The target is nicotinamide-nucleotide amidase from Pedobacter.

Target sequence: MISVTRIASFNNFLRDKGLTLICAESITAGLLSSTIASVSGASAILKGSIVTYDATVKTKVLGVDAQIIAAYTAESKETTFAMCAGLRSLYPDASIAVAVTGVASLPTTDYVIDKEVGQIYVSIWYQTFHHFETVIKPDKTDDQRNEIREKTVAFILDKIEAVVRDA

Starting minibinder sequence: SDERRERFRRRFRQAREIRQQIRNLARQLIELLRELNDDDDDDDDGRRRRRRRRRVMPSIQIALGVLRPLISRLRRVMFEHSSD

Co-folded model of the target and the binder:
Amino acid sequence: MISVTRIASFNNFLRDKGLTLICAESITAGLLSSTIASVSGASAILKGSIVTYDATVKTKVLGVDAQIIAAYTAESKETTFAMCAGLRSLYPDASIAVAVTGVASLPTTDYVIDKEVGQIYVSIWYQTFHHFETVIKPDKTDDQRNEIREKTVAFILDKIEAVVRDA
Amino acid sequence: SDERRERFRRRFRQAREIRQQIRNLARQLIELLRELNDDDDDDDDGRRRRRRRRRVMPSIQIALGVLRPLISRLRRVMFEHSSD
Repeated sequence: MISVTRIASFNNFLRDKGLTLICAESITAGLLSSTIASVSGASAILKGSIVTYDATVKTKVLGVDAQIIAAYTAESKETTFAMCAGLRSLYPDASIAVAVTGVASLPTTDYVIDKEVGQIYVSIWYQTFHHFETVIKPDKTDDQRNEIREKTVAFILDKIEAVVRDA
Repeated sequence: SDERRERFRRRFRQAREIRQQIRNLARQLIELLRELNDDDDDDDDGRRRRRRRRRVMPSIQIALGVLRPLISRLRRVMFEHSSD
């Protein structure tokens, strides 16, 4: 779990710079925004989050064309970029937009696998688009989905700060 | 017929939506290309240019990858038909 001190550090970092954040969450399914909101003062920086868990929600709410998802899957750098671009179109007033997808588990044993469990894609818009990806290797034997989701949130907070520092 | 007119209106709305998405993405791509070609170099050691390219090129490549299926779909909606 991310410590209250780490969350407060992130929230203060954005607040002190006058920056605001809007989120589009697939794999984290609200955990990113919930984590940020768990520390007082979040209202100064967090505008909100749209949970686009099912592929059709990405299309209907964020305008991600179904052909992008058909070409690249819902868990891909292209879908994640399109989610972030759609989020920017919906809510252009936020300083920072972030979108995240990833693979928390495989759906079948006979599925042709071109992705790894723990594969995470993040698109961050701050002044321009930034792309990040990683593979999270869970340490636990029982609850790997939530370990991956929690570590994804930590990864996102680190990358948002890096993007803002390097501007 | 009413069915034929409704199919036409549906295709027209789809084409309009796809064109809007392409325009939005083209705007984002233009911004990325401007960032890549920024000549604001105070130091001519090539490190700033390489860092900027490493930062911006992946987003340009992703944006182009997103454009391709949108253009394919627009072409299909406007000009191509099923084999019936």

All structures and outcomes here are computational predictions, judged at the binding interface rather than measured.

## Candidate 1: S59Q and R76L

Introduced into the starting design, our first reference, S59Q and R76L produce a loss in predicted binding. Binder Ser59 originally hydrogen-bonds to the backbone of target Phe129, while binder Arg76 only grazes target Gln67. The mutant has no reliable bound structure. Glutamine may be too long to reproduce serine's close approach, though either mutation could be responsible.

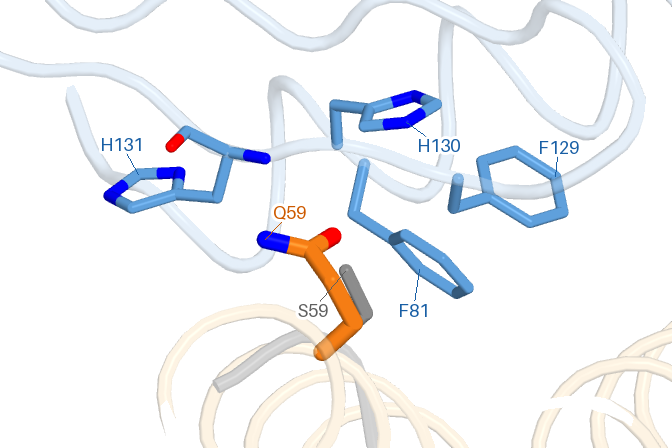
S59Q, with the old side chain in gray, the new one in orange, and target residues including Phe129 and His131 in blue. Dashes in these pictures mark polar contacts in a single prediction; only those that persist from model to model count as bonds in the text.

## Candidate 2: L32Y and G65A

The L32Y and G65A mutant looks like a large step backward in the prediction. In the reference, binder Leu32 rests against target Phe129, and the backbone of binder Gly65 hydrogen-bonds to target Tyr72. Both mutations add bulk, so crowding is plausible, but the mutant's placement is too uncertain to tell.

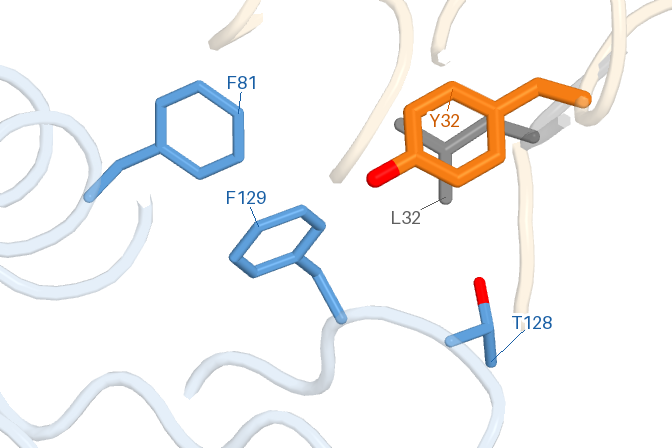
L32Y beside target Phe81, Thr128 and Phe129.

## Candidate 3: G65L and P69V

The G65L and P69V variant shows essentially unchanged predicted binding, so the reference stays. Binder Leu65 loses glycine's backbone hydrogen bond to target Tyr72. Binder Val69 keeps proline's contacts with target Gln67 and Ile68 and also reaches Tyr72, perhaps compensating. Since leucine is tolerated here, bulk at position 65 is a weak explanation for the previous result.

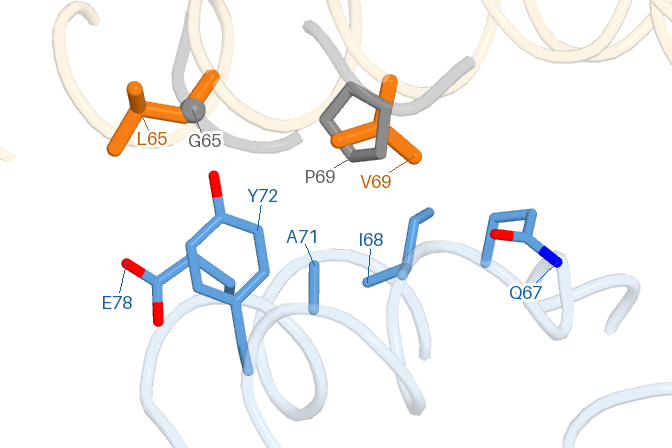
G65L and P69V with target Gln67, Ile68, Tyr72 and Glu78.

## Candidate 4: I62A and R73M

With I62A and R73M, the prediction is a much worse binder, with no dependable bound arrangement. Binder Ile62 normally nestles among target Lys77, Glu78, Phe81 and His131, and binder Arg73 forms a salt bridge with target Asp65. Alanine probably leaves a gap, and methionine cannot pair charges. The two costs cannot be separated.

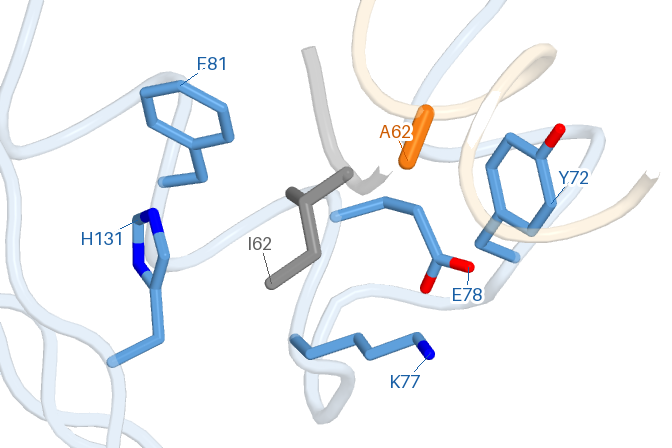
I62A among target Lys77, Glu78, Phe81 and His131.

## Candidate 5: Q21Y and R73H

Due to Q21Y and R73H, the modelled interaction is reinforced, and this becomes the reference. On the binder's first helix, Gln21 hardly reaches the target, whereas the larger Tyr21 lies against target Gly63 and Ile68. On its second helix, His73 trades the salt bridge with target Asp65 for a hydrogen bond and stays against target Gln67. The salt bridge thus seems dispensable, at least alongside Tyr21.

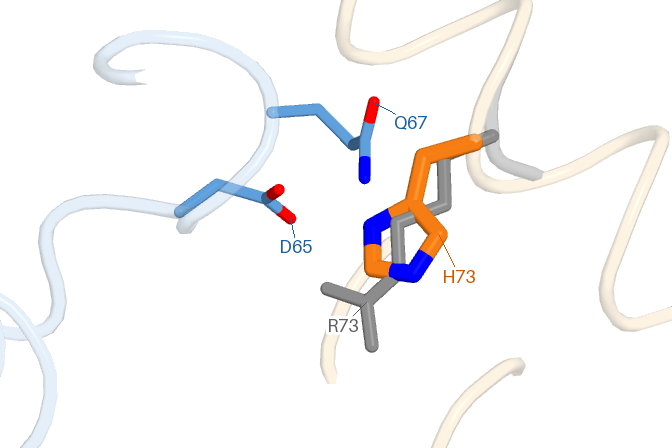
R73H next to target Asp65 and Gln67.

## Candidate 6: Q28R and E35K

Added to the new reference, Q28R and E35K produce a large loss in predicted binding. Before the change, binder Gln28 touches target Phe129, and binder Glu35 touches target Thr128. Afterward, the binder cannot be placed with confidence. Both mutations make its first helix more positive, which may suit this uncharged patch poorly.

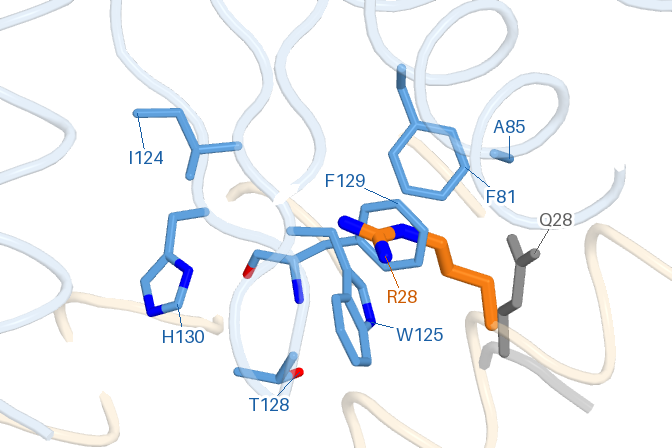
Q28R overlaid on the reference pose, near target Phe81, Thr128 and Phe129.

## Candidate 7: R51F and P69M

Honestly, the R51F and P69M mutant looks like a step backward in the model. Binder Phe51 touches target Asp166 but cannot replace arginine's salt bridge to it. Binder Pro69 lies against target Gln67, Ile68, Ala71 and Tyr72, while Met69 keeps only Ala71, suggesting that a compact side chain fits better. Elsewhere, binder Tyr21 loses target Ile68, and binder Glu35 loses target Thr128.

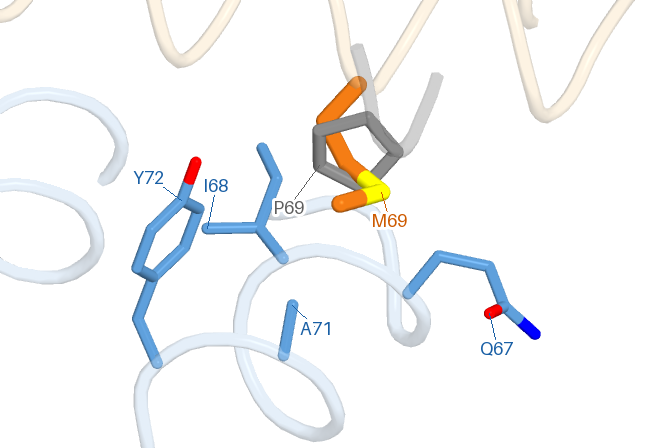
P69M with target Gln67, Ile68, Ala71 and Tyr72.

## Candidate 8: L32A and R68F

The L32A and R68F variant shows poorer predicted binding. Binder Ala32 gives up leucine's packing against target Phe129 and merely brushes target Thr128. Binder position 68 makes no consistent contact as either residue. Binder Pro58 gains target His131, but binder Tyr21 and Glu35 again lose target Ile68 and Thr128. Looser packing along the first helix may explain the decline.

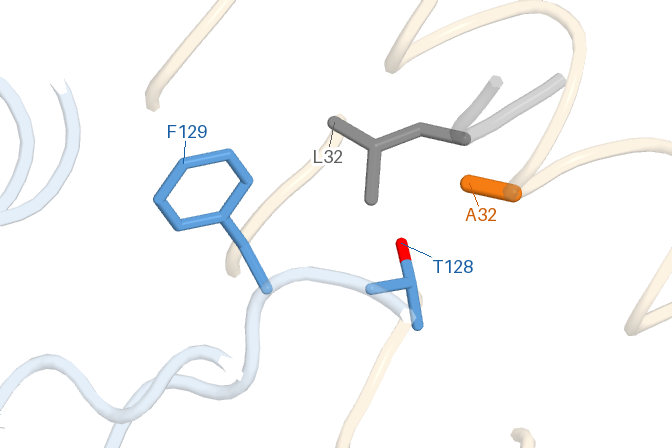
L32A beside target Thr128 and Phe129.

## Candidate 9: I62S and P69M

Pairing I62S with P69M is expected to give a far worse binder, and no trustworthy complex emerges. Small, polar serine is probably a poor substitute for binder Ile62 against target Phe81 and its neighbors, echoing the alanine candidate. Methionine also replaces the well-packed binder Pro69 again, so the blame may be shared.

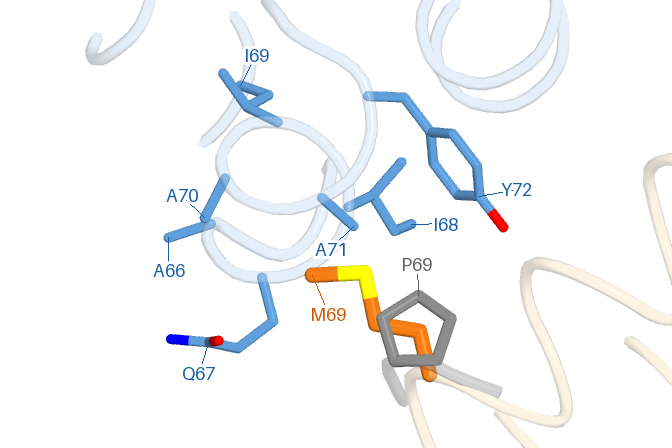
P69M overlaid on the reference pose, near target Gln67, Ile68, Ala71 and Tyr72.

## Candidate 10: Q28R and R76V

With Q28R and R76V, the computed interaction is severely undermined, leaving the binder's position unresolved. In this reference, binder Arg76 hydrogen-bonds to target Gln67, which valine's side chain cannot do. Both candidates that swap binder Gln28 for arginine fare badly, hinting that a charge beside target Phe129 is unwelcome, although neither tests it alone.

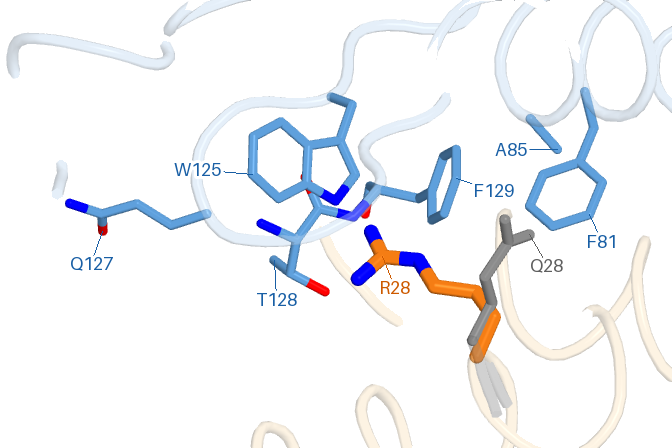
Q28R overlaid on the reference pose, with target Phe81, Trp125 and Phe129.

## Candidate 11: R55I and A63T

Introduced into the reference, R55I and A63T produce a gain in predicted binding, and both are kept. Binder Ile55 retains arginine's contact with target His130 but drops its salt bridge to target Asp166. Binder Thr63 touches target Phe81 less than alanine does, while binder Val66 now reaches that ring. Binder Leu32 and Ser59 stop packing against target Phe129, and binder Glu35 against target Thr128. These contacts do not readily explain the gain.

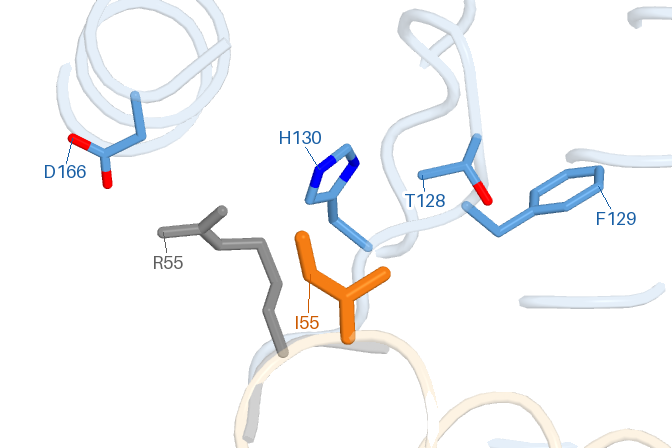
R55I near target Phe129, His130 and Asp166.

## Candidate 12: Y21R and T63G

The Y21R and T63G mutant looks like a major predicted setback, with no convincing docked structure. In the current reference, binder Tyr21 only skims target Gly63, Asp65, Ile68 and Ala82, and binder Thr63 skims target Phe81. Little direct contact is at stake, but glycine may destabilize the second helix, and arginine may substitute poorly for an aromatic ring.

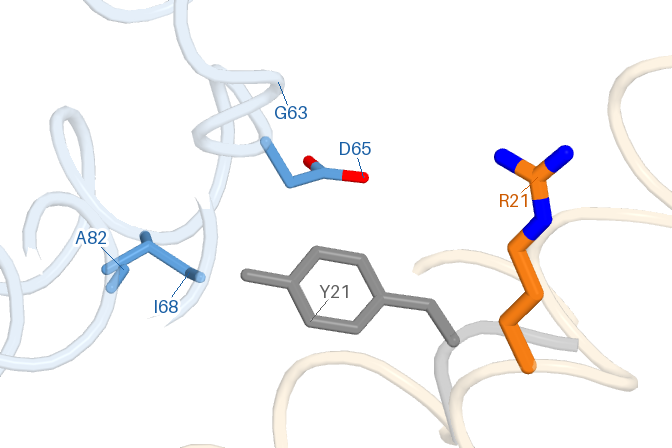
Y21R overlaid on the reference pose, near target Gly63, Asp65, Ile68 and Ala82.

## Candidate 13: Y21L and R76M

The Y21L and R76M variant shows much poorer predicted binding. Binder Leu21 loses even tyrosine's light contacts, and binder Met76 only grazes target Gln67, where arginine makes a hydrogen bond. Tyrosine's reach, arginine's polar tip or both may matter more than these modest contacts suggest.

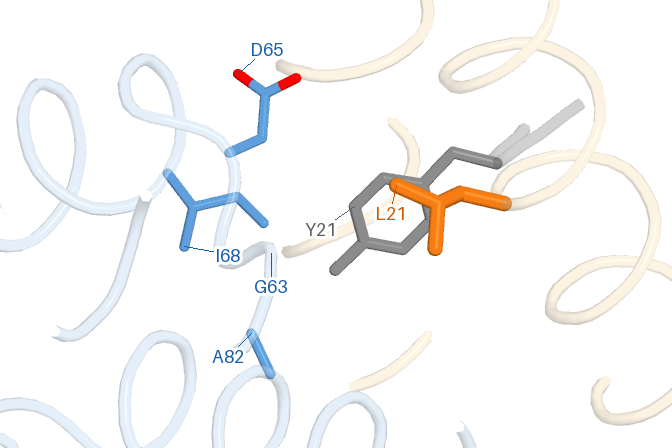
Y21L with target Gly63, Asp65, Ile68 and Ala82.

## Candidate 14: I62L and V66I

For I62L and V66I, the prediction is a better binder, which becomes the reference. Binder Leu62 keeps target Lys77, Phe81 and His131 and adds Glu78. Binder Ile66 meets target Ile68, Glu78 and Phe81, as valine does, with an extra carbon. Together they may fill the space more snugly. Binder Tyr21 also settles against target Asp65, and binder Arg51 hydrogen-bonds to the backbone of target Asp166, though binder Leu25 loses target Phe81.

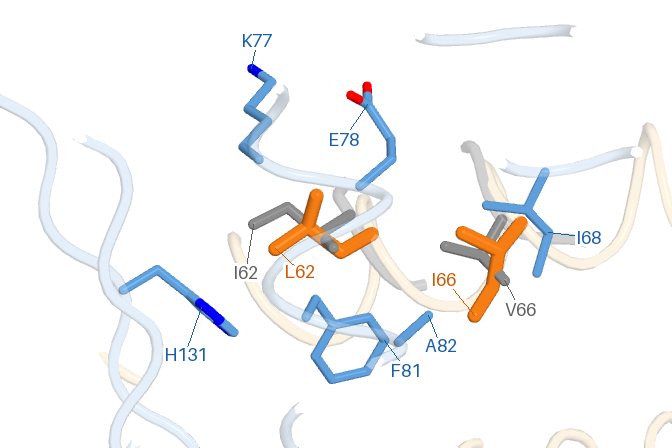
I62L and V66I among target Ile68, Lys77, Glu78, Phe81 and His131.

## Candidate 15: Q28L and I66L

Due to Q28L and I66L, the modelled interaction is reinforced, and both are kept. Binder Leu28 meets target Phe129 as glutamine does, but offers the ring a fully nonpolar side chain. Binder Leu66 retains target Ile68, Glu78 and Phe81 and extends to Ala82. Better hydrophobic matching at either position could account for the gain.

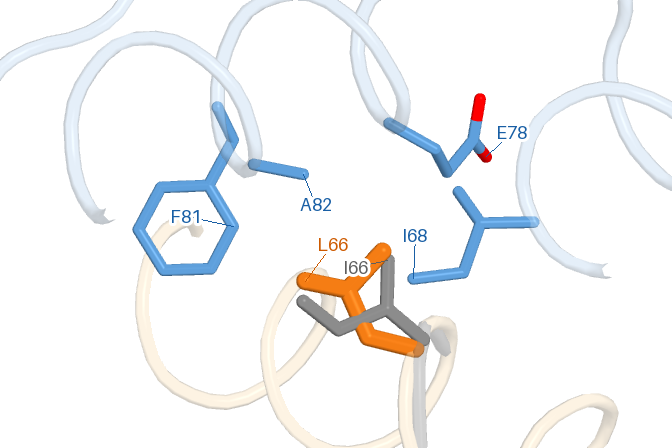
I66L with target Ile68, Glu78, Phe81 and Ala82.

## What the target wants

Candidate 15 is the best design overall, with a confidently modelled interface and far better predicted binding than the start. It carries Q21Y, Q28L, R55I, I62L, A63T, V66L and R73H.

Final sequence: SDERRERFRRRFRQAREIRQYIRNLARLLIELLRELNDDDDDDDDGRRRRRRRRIVMPSIQLTLGLLRPLISHLRRVMFEHSSD

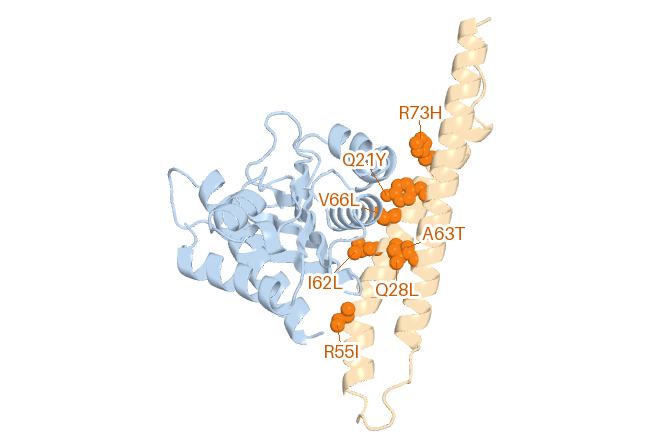
The final complex, with the target in pale blue, the binder in pale orange and the mutated side chains as orange spheres.

The predictions favor a hydrophobic center: leucines at binder positions 62 and 66 around target Phe81, and another at 28 against target Phe129. Around target Ile68, the favored binder has aromatic Tyr21, Leu70 and a compact residue such as proline at 69.

Hydrogen bonds surround that center. Binder Ser59 pairs with target His131 and the Phe129 backbone, and the backbone of binder Gly65 with target Tyr72. Binder Glu35, Arg51, His73 and Arg76 reach target Thr128, the Asp166 backbone, Asp65 and Gln67, respectively. Salt bridges from binder positions 55 and 73 appear expendable.

Because the mutations come in pairs, warnings about single positions remain inferences. In the binder, the predictions argue against small side chains at 62, arginine at 28, methionine at 69, alanine or tyrosine at 32, nonpolar replacements for Arg76, and trading Tyr21 for leucine or arginine.